The target is RutB, a peroxyureidoacrylate/ureidoacrylate amidohydrolase from Pseudomonadota: MSETALILIDMQNDFLNKEGAYSRAGVTSENLAKLPGQLAPVVNKYRDTGSWIISTHFTLVPGKGGEPLISEHLKKLRPFLAKGDFVSGSFGHGLIDELGPSDVVIEKIAYSAFYMTRLEWVLEYLKIKDLVFGGIVTNGGVSSTVRDAHVRGYNCTVLSDGCAAFDNNVHQVSIQALESIARVVTCNNIISEMDK

The starting binder is a 120-residue nanobody: QVQLVESGGGLVQAGGSLRLSCAASGFLLRIIGMAWYRQAPGKQRELVAAIYTGGLIKYADFVKGRFTISRGNAKNTVYLQMNSLSVEDTAVYYCATLRLLSSDGVETYWGQGTQVTVSS

Modelled complex:
Amino acid sequence: MSETALILIDMQNDFLNKEGAYSRAGVTSENLAKLPGQLAPVVNKYRDTGSWIISTHFTLVPGKGGEPLISEHLKKLRPFLAKGDFVSGSFGHGLIDELGPSDVVIEKIAYSAFYMTRLEWVLEYLKIKDLVFGGIVTNGGVSSTVRDAHVRGYNCTVLSDGCAAFDNNVHQVSIQALESIARVVTCNNIISEMDK
Amino acid sequence: QVQLVESGGGLVQAGGSLRLSCAASGFLLRIIGMAWYRQAPGKQRELVAAIYTGGLIKYADFVKGRFTISRGNAKNTVYLQMNSLSVEDTAVYYCATLRLLSSDGVETYWGQGTQVTVSS
């Protein structure tokens, strides 16, 4: 049997916690709010079996004086982002308590968790070929990361009820689009598969 | 359709104060905030202040304590209290609404603007 990893995409306090950057701006969704409860059983199963849990964390890199290094495009699309948001070591950057702790933390600067990160090195070191994806958002970081994993030869599984987007229709279309490169299963089904 | 009604602009002496008001009406689905922007002749439109429904308030660096954005009690109304005005604050001031896109981006809709002129 090959080693497997659960990849938790961007399940961070700044995205999901009442005290986080997104909540402070009123950028919230019931779809995202329900996700920790849906993912927790899968996380617990991975933990109980000693399988790998890897969390990825969107990161704003602080420049001089702590000012974030952020593209003009992202500034326009996310005008509420400010100094201190998504900074490594902050509460906001951290994995939400409901899912923590992960075994490995991967900081990312773009949608894909492979782009300019240590993720591929870690997976190759651990000889992991089977990746199970959950997290946010289905059409963004999740989709980009799954496609990058696929082109690198990993066996990809996407949890259809373990991912979310702000718009449920966008979520459903994104899941459908991933079917050509990944297995799509539910959180309950992956848990059942791990029971053998 | 969103409608924005701005008021309170005018001529003021340097060191003086003005209070701008804006009311938003019409189609307000997914509006998560309101903001004030300004544009001086030959310059790009720039943020002055924003207030989000989640409680976040942001100010441009040049405001530095001189201006205060606040919400009204009823309606989608926002105020900008501008104190210690200088000639450099002369611009057209635009009220704006901030709409959440399905992609979690934010889109800005503009009012027609109100002129603020600061004389020395």

The site combines three stretches of the target, around R24 to V27, L77 to L81, and F166 to D167. The binder's CDR2 loop rests against target A25 and F80, while its CDR3 loop reaches all three stretches. Numbering is sequential along each chain, with no antibody scheme applied.

All structures and binding effects here are computed, and none is measured in a laboratory. Each variant is made from, and compared with, the best design so far, called the template.

Would L56G likely compromise the binder's hold on the target?

Prediction: Yes, and probably severely. In CDR2, L56 lies against target R24, A25 and F80, and its backbone forms a hydrogen bond with that of R24. With glycine there, the binder has no reliably modelled position on the target. Losing a hydrophobic side chain and loosening the loop are both plausible causes.

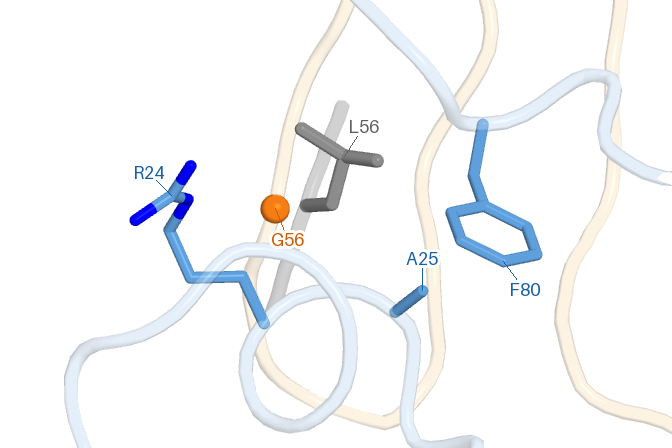
L56G beside target R24, A25 and F80, with the old side chain in gray, the new residue in orange and target residues in blue. These views use one predicted model apiece and draw its polar contacts as dashes; the discussion ignores those that don't recur across predictions.

Would D104G strengthen the binder's grip?

Prediction: Yes, binding is expected to strengthen. In CDR3, D104 has a hydrogen bond to target Y22, a salt bridge with R78 and contact with F166, whereas glycine only grazes V27, R78 and F166. The contacts alone do not explain the gain. Perhaps stripping water from the aspartate costs more than its bonds repay, or glycine lets the loop bend more comfortably. D104G joins the template.

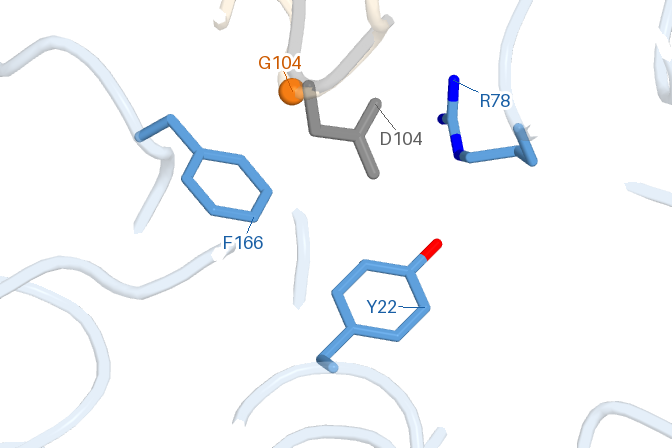
D104G with target Y22, R78 and F166.

Does I32L make this nanobody a weaker binder?

Prediction: Yes, it is predicted to be weaker. I32 in CDR1 only brushes target A25, G26 and V27. Leucine settles against G26 and V27, and the backbone of binder G104 gains a hydrogen bond to target R78, but binder K58 stops resting on target F80. A closer fit in one place may disturb a more useful one elsewhere.

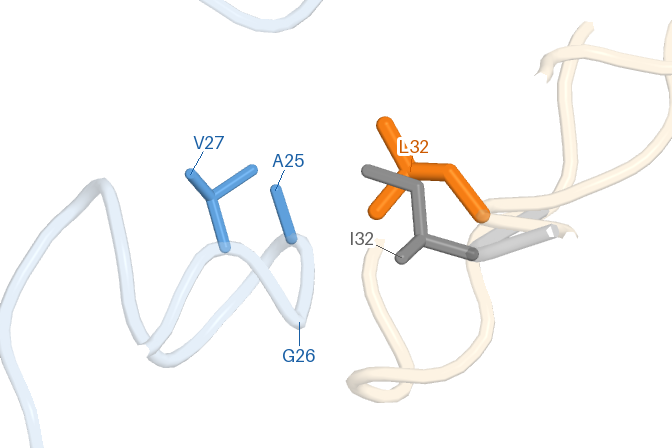
I32L next to target A25, G26 and V27.

Is Y52L likely to loosen the hold on the target?

Prediction: Yes, a large loss is expected. The template's Y52 sits against target A25 and F80 and forms a hydrogen bond to the F80 backbone. The leucine variant yields no dependable binding arrangement. Leucine is hydrophobic but lacks tyrosine's reach, flat ring and hydroxyl, which suggests that greasiness alone is insufficient here.

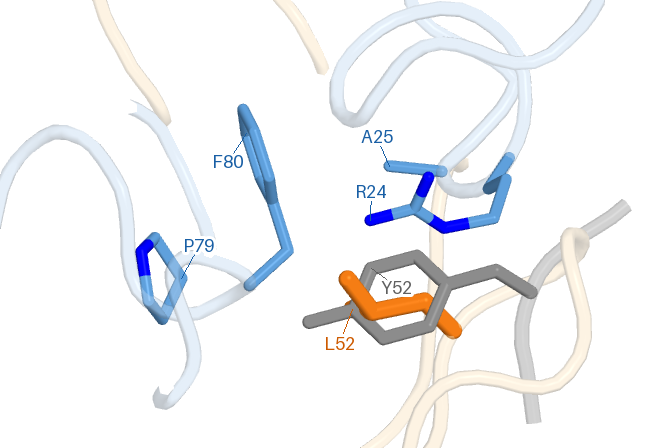
Y52L among target R24, A25, P79 and F80.

Would S102I tighten the grip?

Prediction: No, the modelled grip weakens. Serine and isoleucine at this CDR3 position both lie against target D167, so the contacts offer no clear explanation. A bulky, branched hydrocarbon may be a poor neighbor for the charged aspartate, or may suit the loop's shape less well.

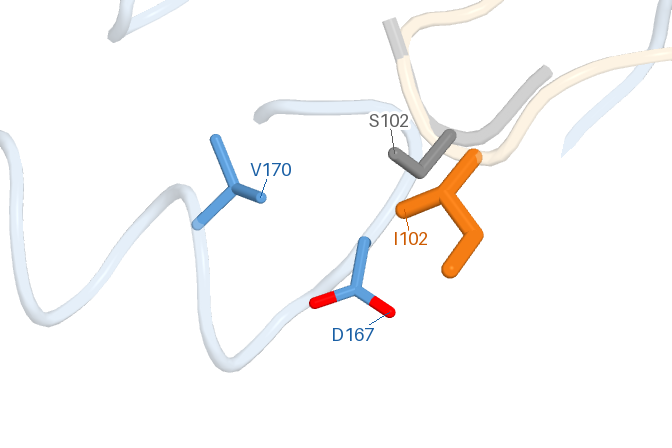
S102I near target D167 and V170.

Does G104Y weaken binding?

Prediction: Yes, computed binding is far weaker. The template's glycine makes only glancing contact with target V27, R78 and F166, while tyrosine leans on F166. Pairing two aromatic rings is often favorable, but here any benefit may be outweighed by crowding or by the loss of glycine's backbone freedom.

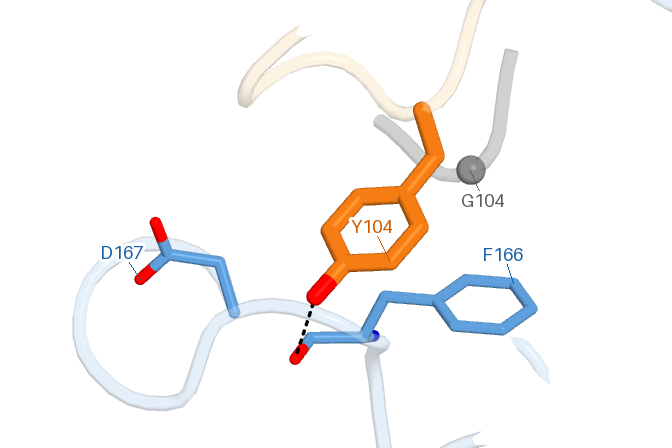
G104Y with target F166 and D167.

Would V106H be likely to compromise the hold?

Prediction: Yes, probably by a wide margin. Binder V106 covers target P79 and F80 and shares a backbone hydrogen bond with L77. Histidine instead lies against K76 and L77 and bonds to the K76 backbone. Binder L98 gains contact with target P79 and binder G104 bonds to target R78, but binder Y52 loses its bond to the F80 backbone. The new interactions apparently cannot make up for leaving the nonpolar patch that valine covers.

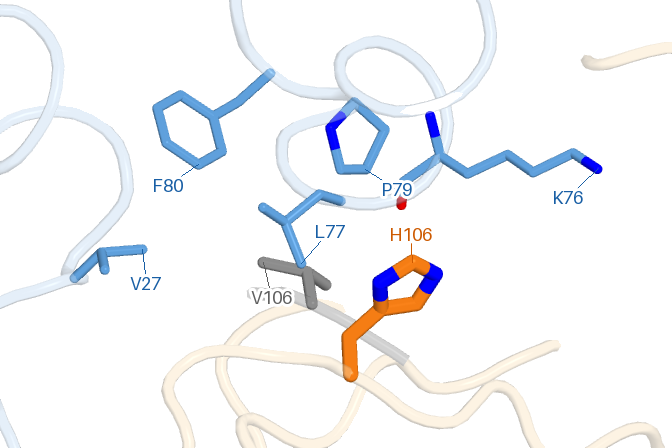
V106H among target V27, K76, L77, P79 and F80.

Would S102P strengthen how the binder grips the target?

Prediction: Yes, predicted binding strengthens. Proline keeps serine's contact with target D167, and its neighbors gain hydrogen bonds through their backbones: binder S103 to target N139, and binder G104 to target R78. Proline's ring restricts the backbone, so it may hold CDR3 in a shape that presents these groups well. S102P is carried forward alongside D104G.

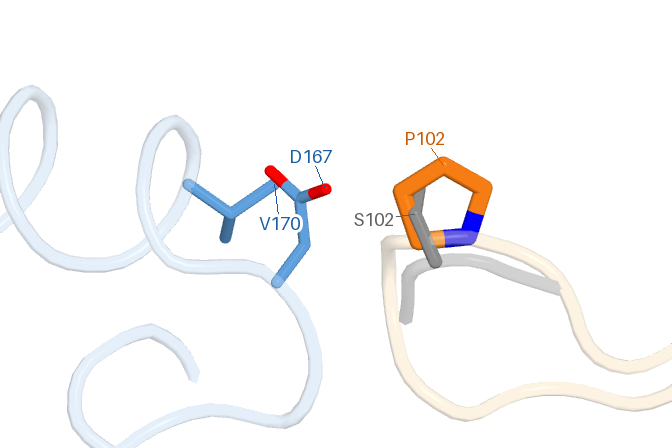
S102P near target D167 and V170.

Does V106W make for a weaker binder?

Prediction: Yes, affinity is expected to fall. Tryptophan retains contact with target P79 and F80 and spreads onto V27 and L77, but valine's backbone hydrogen bond to L77 disappears. The large ring may cover more surface at the price of keeping the two backbones apart.

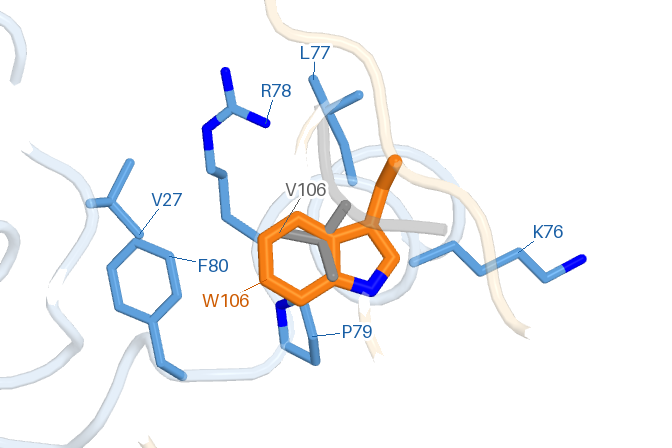
V106W with target V27 and the stretch from K76 to F80.

Would L56G likely compromise the hold now that the template contains P102 and G104?

Prediction: Yes, the hold probably loosens, though less drastically than before. Glycine preserves the backbone hydrogen bond with target R24 but gives up leucine's packing against R24, A25 and F80. Binder K58 also comes away from the target's F80. Since the backbone bond survives, the leucine side chain appears to matter in its own right.

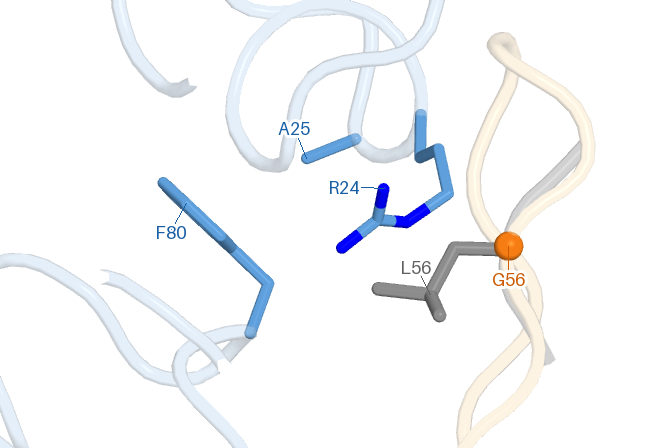
L56G with target R24, A25 and F80.

Would G104D, restoring the original aspartate, improve the grip?

Prediction: No, the computed grip weakens. Aspartate keeps the backbone hydrogen bond to target R78 and adds contact with F166, but its original salt bridge does not return. Binder S103 also loses its bond to target N139, which fits the idea that a side chain at 104 disturbs the neighboring loop.

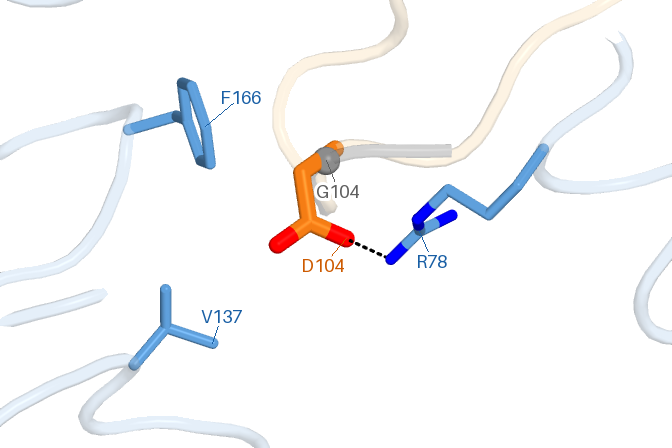
G104D beside target R78, V137 and F166.

Does G104R leave the binder weaker?

Prediction: Yes, weaker binding is predicted. Arginine only skims target L77, and position 104 loses its bond to R78. Binder P102 shifts from target D167 to F166 and takes up a backbone bond to R78, while binder S103 lets go of target N139. With acidic, aromatic and basic residues all trailing glycine, size or backbone geometry seems a likelier issue than charge.

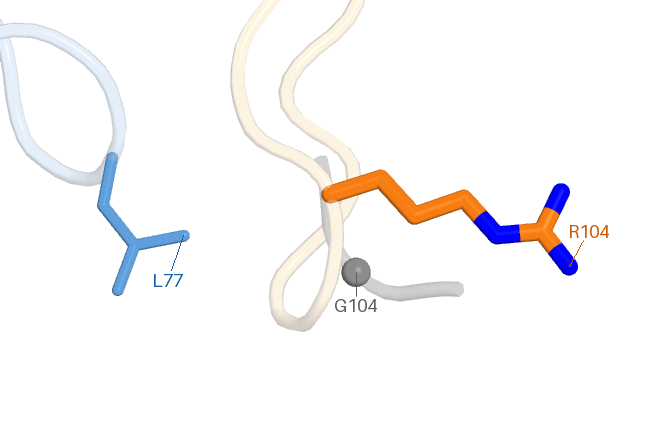
G104R near target L77, with the old binder superimposed on the new pose.

Is R30W+V106F likely to compromise the hold?

Prediction: Yes, it probably does. In CDR1, R30 lightly touches target T28 and F166, and tryptophan finds no consistent partner. Phenylalanine at binder position 106 contacts target V27, P79 and F80 but lacks the backbone bond to L77. That echoes V106W, although the loss cannot be assigned to either replacement alone.

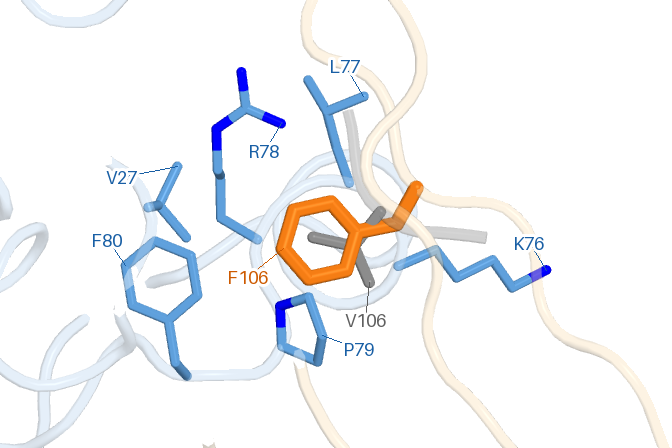
V106F with target V27 and the stretch from K76 to F80.

Would Y52I give the binder a firmer grip?

Prediction: No, the expected grip is much weaker. Once tyrosine's contact with target A25 and F80 is removed, the binder again cannot be placed with confidence. Isoleucine and leucine fare alike, supporting the inference that this surface favors tyrosine's broad ring, and possibly its hydroxyl, over a shorter aliphatic group.

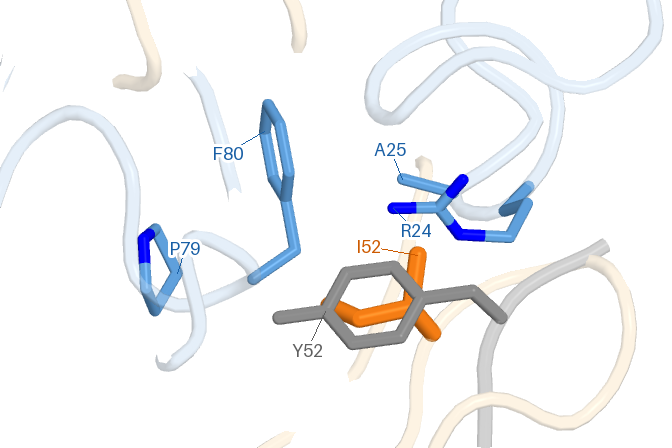
Y52I among target R24, A25, P79 and F80.

Does T53D make this a weaker binder?

Prediction: No, modelled binding is about the same. T53 in CDR2 just brushes target A25 and G26, and aspartate just brushes A25. With so little contact, the position may have little to gain or lose from a new charge. The template keeps threonine.

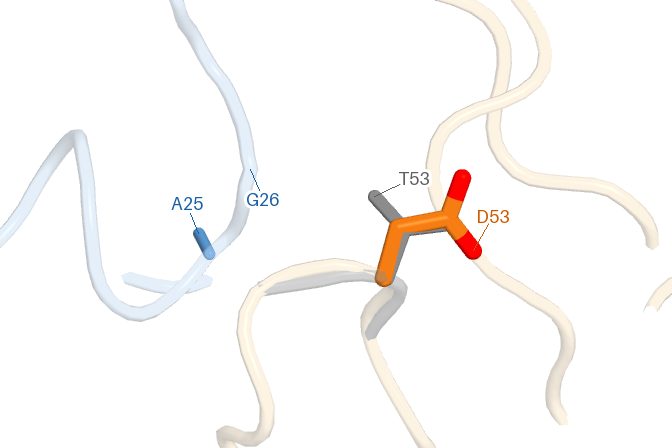
T53D next to target A25 and G26.

Would P102M likely loosen the binder's hold?

Prediction: Yes, a looser hold is likely. Methionine still meets target D167, but the backbone bond from binder S103 to target N139 is lost. Serine, isoleucine, methionine and proline all touch D167, so proline's advantage more plausibly comes from shaping the loop than from that contact.

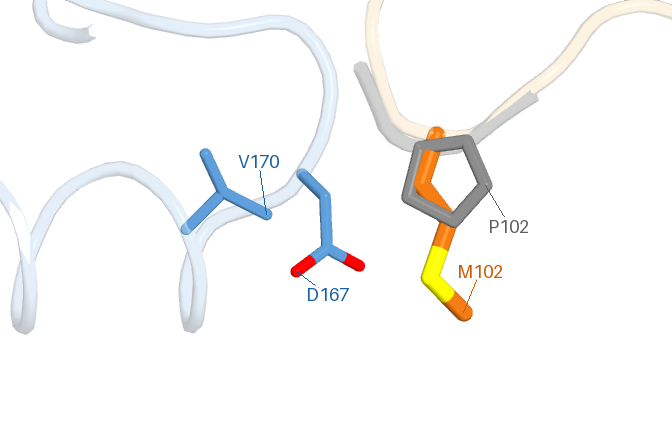
P102M near target D167 and V170.

Would L98Y+G105S strengthen the grip on the target?

Prediction: Yes, stronger binding is predicted. Binder L98 has no lasting contact with the target, whereas tyrosine reaches P79. Binder G105 only grazes target L77 and R78, whereas serine nestles against L77 and forms a hydrogen bond to R78. Binder Y52 also gains a bond to the target's P79 backbone, while binder G104 loses its bond to R78. Both replacements add contacts, but their contributions cannot be separated, and they enter the template together.

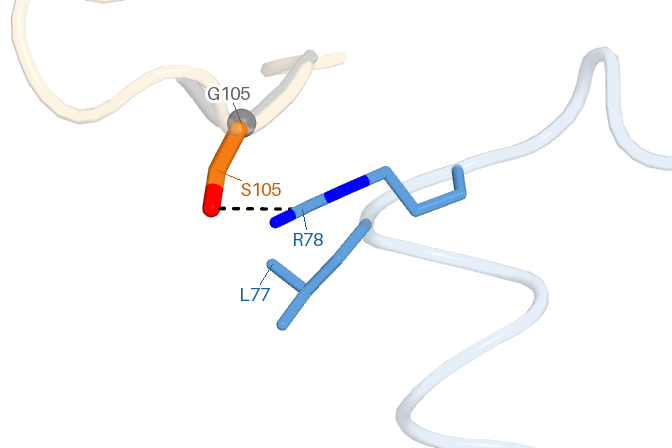
G105S with target L77 and R78.

The best design overall carries L98Y+S102P+D104G+G105S. It has a confidently modelled interface and is predicted to bind far better than the starting nanobody.

Its sequence is: QVQLVESGGGLVQAGGSLRLSCAASGFLLRIIGMAWYRQAPGKQRELVAAIYTGGLIKYADFVKGRFTISRGNAKNTVYLQMNSLSVEDTAVYYCATYRLLPSGSVETYWGQGTQVTVSS

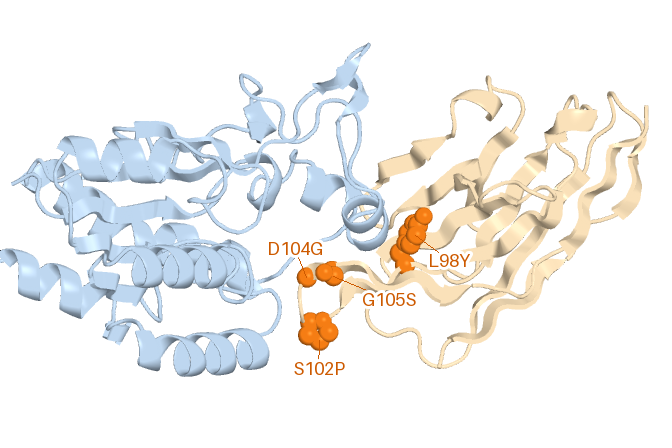
The final complex, with the target in pale blue, the binder in pale orange and the side chains that differ from the start as orange spheres.

So what does RutB want from a binder? The predictions favor a CDR2 that covers target A25 and F80 with an aromatic tyrosine at 52 and a hydrophobic leucine at 56. Around them, binder G55 and L56 pair with the backbone of target R24, and the long lysine at 58 lies on target F80 while bonding to the backbone of P79 and L81.

In CDR3, they favor a rigid proline at 102, glycine at 104 and a compact valine at 106, which covers target P79 and F80 while keeping its backbone bond to L77. Binder L100 supplies a nonpolar contact with target V27. Tyrosine at 98 and a small, polar serine at 105 are favored as a pair, engaging target L77 to P79.

The predictions argue against aliphatic substitutes at binder position 52, removing the side chain at 56, leucine at 32, bulky hydrophobic residues at 102, charged or large residues at 104 and rings at 106. Extra contact is an unreliable guide on this surface, where the favored design appears to benefit as much from the shape of its loop as from what its side chains touch.